Redesigning a nanobody against an NfeD-like C-terminal domain

The target is an NfeD-like C-terminal domain-containing protein from unclassified Cyanobacteriota.

Target sequence: MMMLLPKTNSLDYAIVDKPIALHQPGRIKYQGTYWKAALADPSCERIEVGESVRVVDRQGITLLVTPVSFESV

Starting nanobody, numbered sequentially along the chain: DVQLVESGGGLVQAGGSLRVSCAASGRSVSTLTIGWFRQAPGKEREFVAAINLNSGRTYYADSVKGRFTISRDSAKNTVYLQMNSLKPEDTAVYYCAALRLRVDPYTGRYTPEYYWGQGTQVTVSS

All structures and changes in binding described here were predicted by computation, and none was measured.

1. The first variant combined Arg109 to Phe and Tyr114 to Trp, both in the nanobody's CDR3 loop. The starting design had no reliable placement on the target, so the old residues had no known partners. Computed binding stayed about level. Phe109 lay against the target's Leu11 and Gln31, and Trp114 against its Pro6, but the start remained the working design.

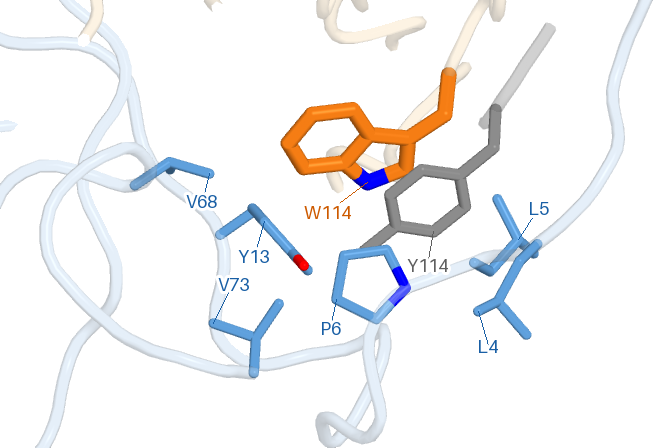
Tyr114 to Trp near target Pro6, Tyr13 and Val73, with the old side chain gray, the new one orange and target residues blue. Each close-up shows one of several predicted models, with close polar atoms joined by dashes; the text follows the consensus of the predictions, so the two can differ.

2. Next came Ser55 to Gly in CDR2 and Gly108 to Tyr in CDR3, again with no known contacts to lose. Computed binding hardly moved, and neither was kept. Gly55 grazed the target's Glu48 and Glu51, while Tyr108 rested on its Gln31 and Gly32 to no evident benefit.

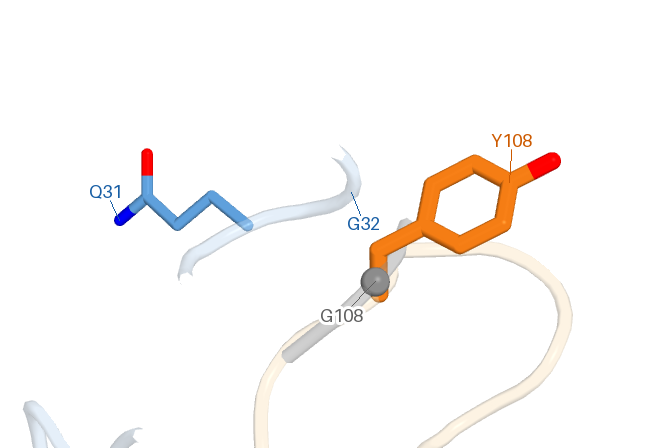
Gly108 to Tyr beside target Gln31 and Gly32.

3. Arg57 to Leu in CDR2 was paired with Tyr114 to Trp, still on the unplaced starting design. Computed binding went down, and the pair was dropped. This variant could not be placed reliably either, so no contacts explained the decline.

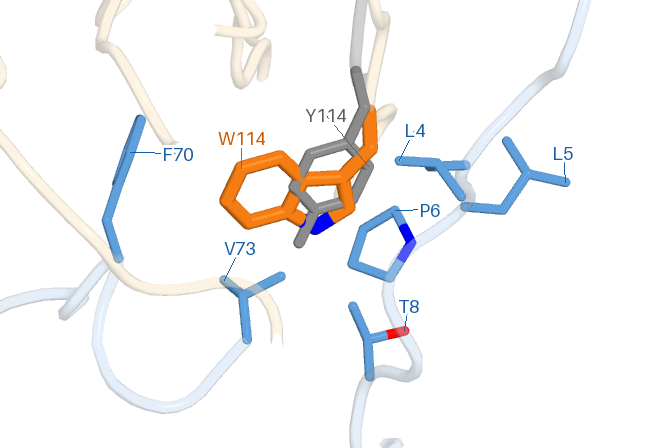
Tyr114 to Trp with target Pro6, Phe70 and Val73.

4. Asn54 to Gly in CDR2 and Leu101 to Tyr in CDR3 replaced two more residues without established partners. Computed binding fell, leaving the working design unchanged. The binding position remained uncertain, and neither substitution could be singled out.

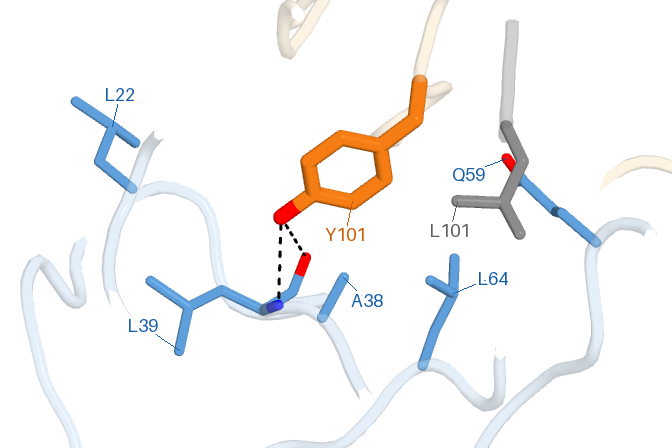
Leu101 to Tyr near target Leu22, Leu39 and Leu64, with the old binder laid onto the new pose.

5. A single substitution, Val103 to Glu, put a negative charge in CDR3, where the valine had no known contact. Computed binding went up, and this became the working design. The nanobody now had a credible position, with Glu103 forming a salt bridge to Lys29 on a target strand. Charge pairing, which valine cannot offer, probably helped settle the loop.

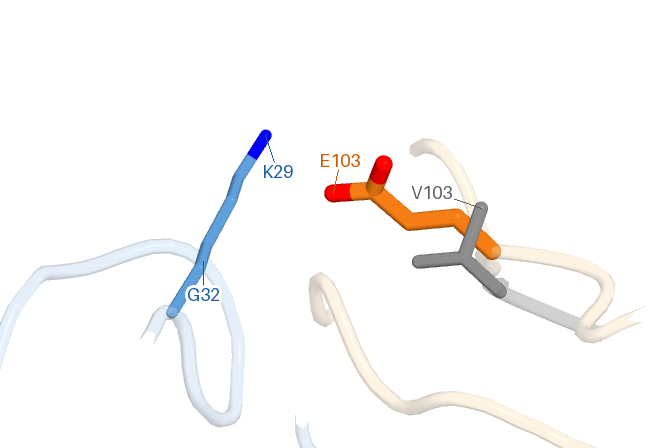
Val103 to Glu with target Lys29 and Gly32.

6. Thr33 to Val in CDR1 and Leu99 to Ile in CDR3 altered two residues that lay against Phe70, in a target helix. There was little change in computed binding, and neither was retained. Both still met Phe70, and Ile99 also reached the target's Val68, but the nanobody's Phe47 lost touch with target Glu71. These similarly sized replacements seemed to do much the same job as the originals.

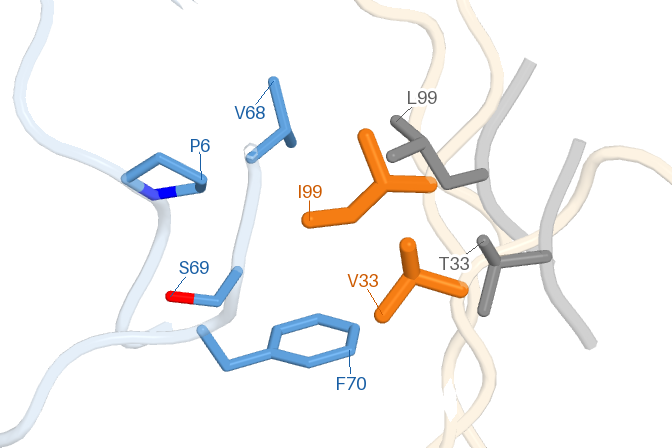
Leu99 to Ile and Thr33 to Val near target Val68, Ser69 and Phe70.

7. This variant carried Asn54 to Phe and, in CDR3, Tyr110 to Phe. Asn54 had only brushed the target's Gly50, while Tyr110 covered the target strand running through Tyr13, Ala14 and Ile15. Computed binding held steady, so the working design stood. Phe54 lay on the target's Val49 and Gly50, and Phe110 kept the tyrosine's partners, suggesting that the ring mattered more there than the hydroxyl.

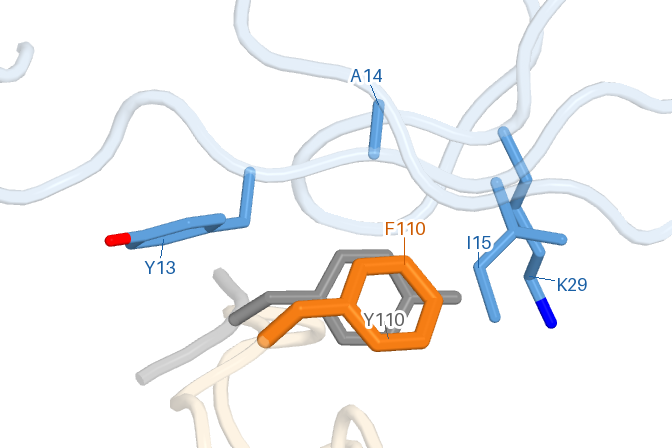
Tyr110 to Phe with target Tyr13, Ala14 and Ile15.

8. Arg57 to Trp was tried with Leu99 to Lys. Arg57 had hydrogen-bonded to the backbone of target Arg46, and Leu99 had touched Phe70. Computed binding was essentially unchanged, and both were set aside. Trp57 leaned on the target's Glu48, while Lys99 stayed against Phe70 and hydrogen-bonded to the target's Ser69 backbone. The nanobody's Asn52 also gained hydrogen bonds to target Gly50 and Glu51, so extra contacts did not guarantee an advantage.

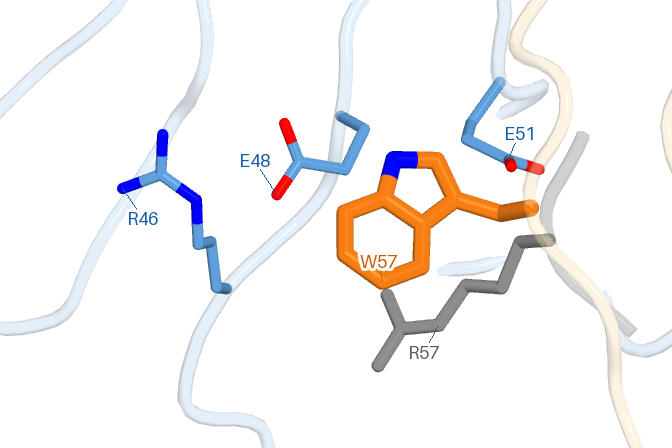
Arg57 to Trp near target Arg46, Glu48 and Glu51.

9. Thr33 to Leu and Leu101 to Ser followed. Thr33 had sat against the target's Phe70, and Leu101 against its Tyr13, Ile15 and Ser52. Computed binding went down sharply, and the discarded variant had no dependable position. Small, polar serine may have left a largely hydrophobic patch uncovered, or leucine may have fitted poorly at 33. The pair could not distinguish these explanations.

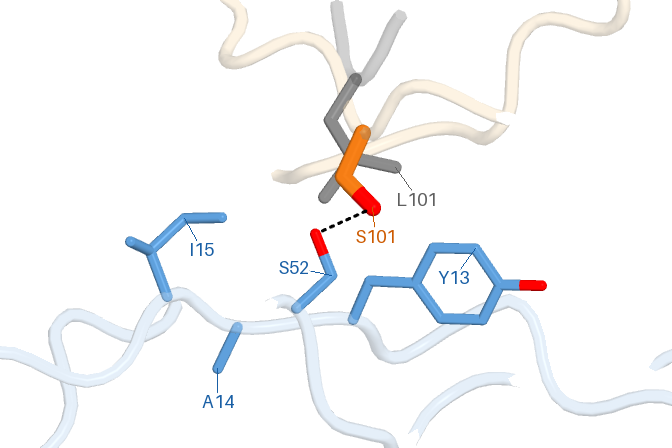
Leu101 to Ser beside target Tyr13, Ile15 and Ser52.

10. Two CDR1 substitutions came together, Thr31 to Ser and Thr33 to Ile. Thr31 had no lasting partner, whereas Thr33 touched the target's Phe70. Computed binding rose, and both entered the working design. Ser31 skimmed the target's Gly50 and Ser52, Ile33 stayed on Phe70, and the nanobody's Tyr59 gained contact with target Ser69. Isoleucine branches near the backbone like threonine and valine but offers more nonpolar surface, which may have suited the ring. Ser31 could also have contributed.

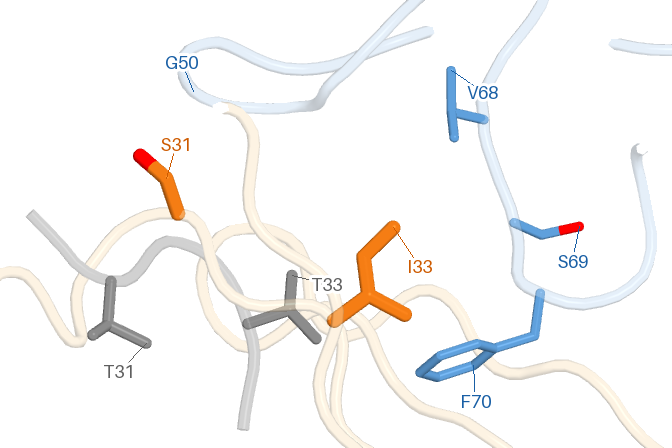
Thr33 to Ile and Thr31 to Ser with target Gly50, Val68 and Phe70.

11. Tyr114 to Val shortened a CDR3 side chain that had pressed against the target's Phe70. Up went computed binding, and the valine was carried forward. It made only light contact with Phe70, but the nanobody's Leu99 and Pro112 now reached target Val73, while its Phe47 and Tyr59 lost contact with Phe70 and Ser69, respectively. Less bulk perhaps let the target's tail settle against CDR3, which would fit the lack of benefit from the earlier Trp114 variants.

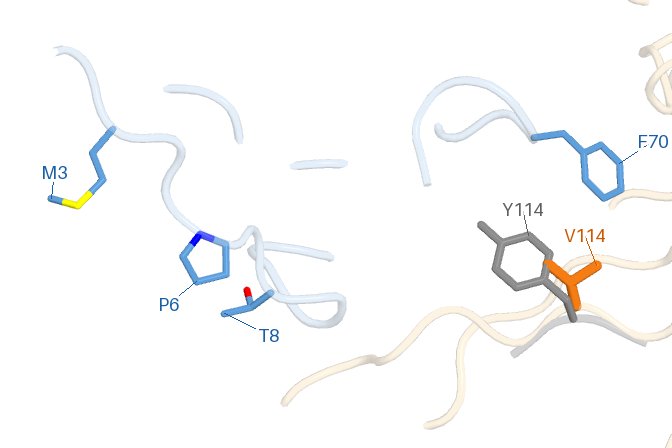
Tyr114 to Val near target Pro6, Thr8 and Phe70.

12. CDR2 received Asn52 to Tyr and Arg57 to Tyr. Asn52 had hydrogen-bonded to the target's Glu51, and Arg57 had formed a salt bridge with that glutamate and a hydrogen bond to the target's Arg46 backbone. Computed binding went up, and both joined the working design. Tyr52 nestled against target Ile47, Glu51 and Pro67 and hydrogen-bonded to the backbone of target Ser52 and Val68. Tyr57 covered the target's Cys44 and Pro67, and the backbone of the nanobody's Asn54 now bonded to Glu51. Ring packing and new hydrogen bonds apparently outweighed the lost salt bridge, although neither tyrosine was tested alone.

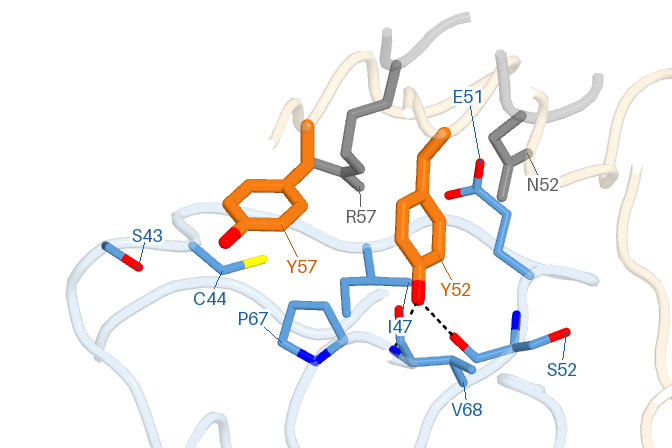
Asn52 to Tyr and Arg57 to Tyr among target Cys44, Ile47, Glu51, Pro67 and Val68.

13. Val114 to Gly removed a side chain that by now sat against the target's Phe70. Computed binding dropped steeply, so the valine stayed. Gly114 had no steady partner, and in CDR2, Asn54 lost its contact with target Glu48 and its hydrogen bond to Glu51, while Ser55 left target Ile47. Position 114 seemed to need some nonpolar bulk, though less than a ring, and glycine's flexibility may also have loosened CDR3.

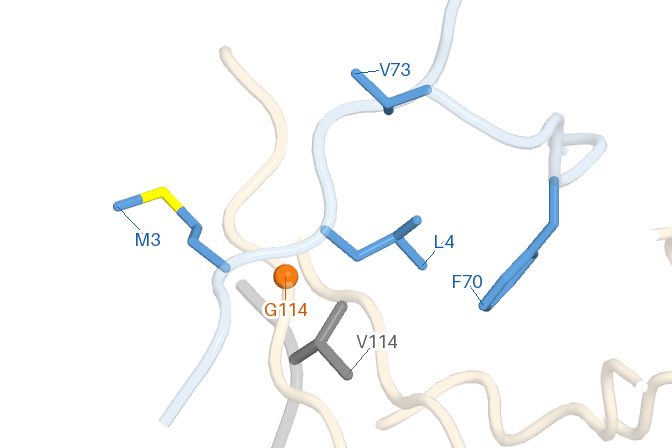
Val114 to Gly with target Phe70 and Val73.

14. Glu103 to Trp put a large aromatic group in place of the partner of target Lys29. The result was a fall in computed binding, and Glu103 was retained. Trp103 lay on the target's Gln31 and Gly32, but the salt bridge was gone. Both valine and tryptophan had now done worse than glutamate, suggesting that charge mattered here.

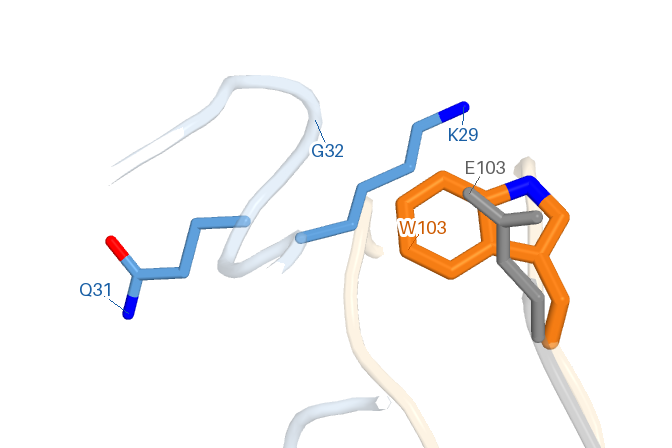
Glu103 to Trp near target Lys29, Gln31 and Gly32.

15. Ala97 to Ile enlarged a residue at the base of CDR3 that touched the target's Phe70. Computed binding went down, and the alanine stayed. Ile97 still met Phe70, but the nanobody's Tyr59 and Val114 no longer did. The larger side chain probably kept the ring from seating among its other partners.

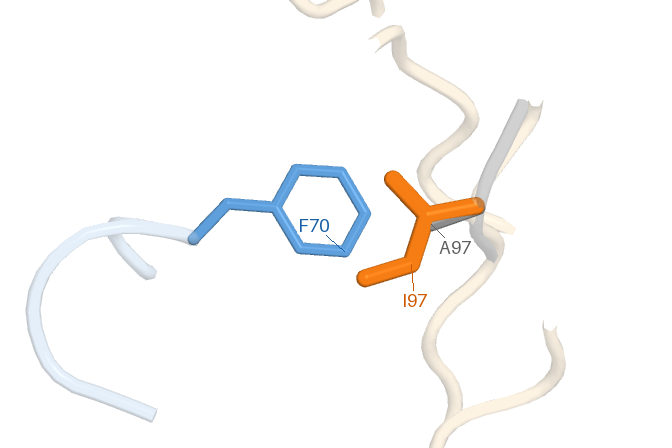
Ala97 to Ile beside target Phe70.

16. Ile33 to Pro was combined with Tyr52 to Thr. Ile33 had touched the target's Val68 and Phe70, while Tyr52 had lain against its Ile47, Glu51 and Pro67 and bonded to its backbone. Computed binding went down by a wide margin, and neither was kept. Pro33 retained only Val68, and Thr52 scarcely reached Pro67, losing the hydrogen bonds. The nanobody's Asn54 and Ser55 also shed contacts. Threonine was probably too short and proline may have distorted CDR1, but their shares could not be separated.

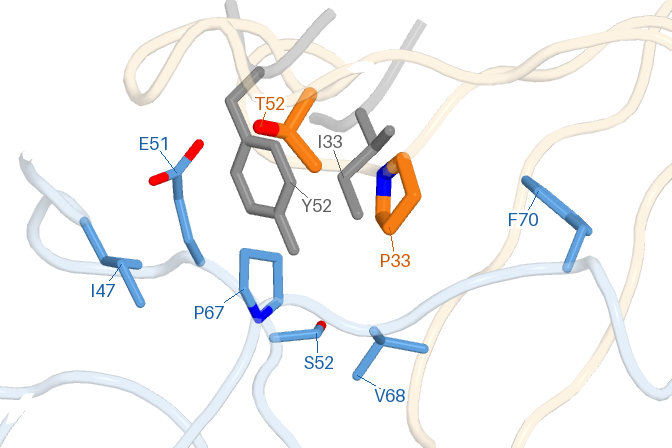
Tyr52 to Thr and Ile33 to Pro with target Ile47, Glu51, Pro67, Val68 and Phe70.

The best design was variant 12, which carried Thr31 to Ser, Thr33 to Ile, Asn52 to Tyr, Arg57 to Tyr, Val103 to Glu and Tyr114 to Val. Its computed binding was far above that of the start, and its interface was predicted with confidence.

Final sequence: DVQLVESGGGLVQAGGSLRVSCAASGRSVSSLIIGWFRQAPGKEREFVAAIYLNSGYTYYADSVKGRFTISRDSAKNTVYLQMNSLKPEDTAVYYCAALRLREDPYTGRYTPEVYWGQGTQVTVSS

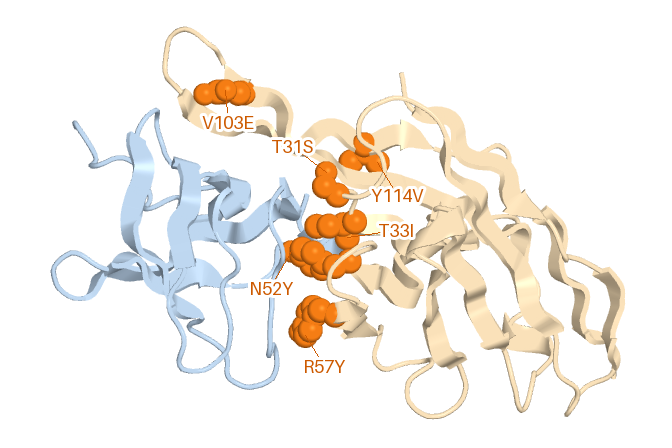
The final complex, with the target pale blue, the nanobody pale orange and side chains that differ from the start as orange spheres.

The predictions favor a binder that surrounds the target's Phe70 with well-fitted, mostly nonpolar side chains. Here these were Ile33, Ala97, Leu99 and Val114, together with Phe37, Phe47, Ala50 and Tyr59. Size mattered, with alanine preferred to isoleucine at 97, and valine to both tyrosine and glycine at 114.

Around that core, they favor an acidic residue at binder position 103 facing target Lys29, and tyrosines at 52 and 57 against target Pro67, with Tyr52 also reaching the target's backbone. The binder's Asn54 and Ser55 supplied hydrogen bonds to target Glu51. Leucine at binder position 101 and an aromatic ring at 110 covered the target's Tyr13 and Ile15.

The predictions argue against crowding Phe70, stripping the side chain from 114 or giving up the charge at 103. Leucine or proline at 33, threonine at 52 and serine at 101 also warrant caution, although each appeared only alongside another substitution.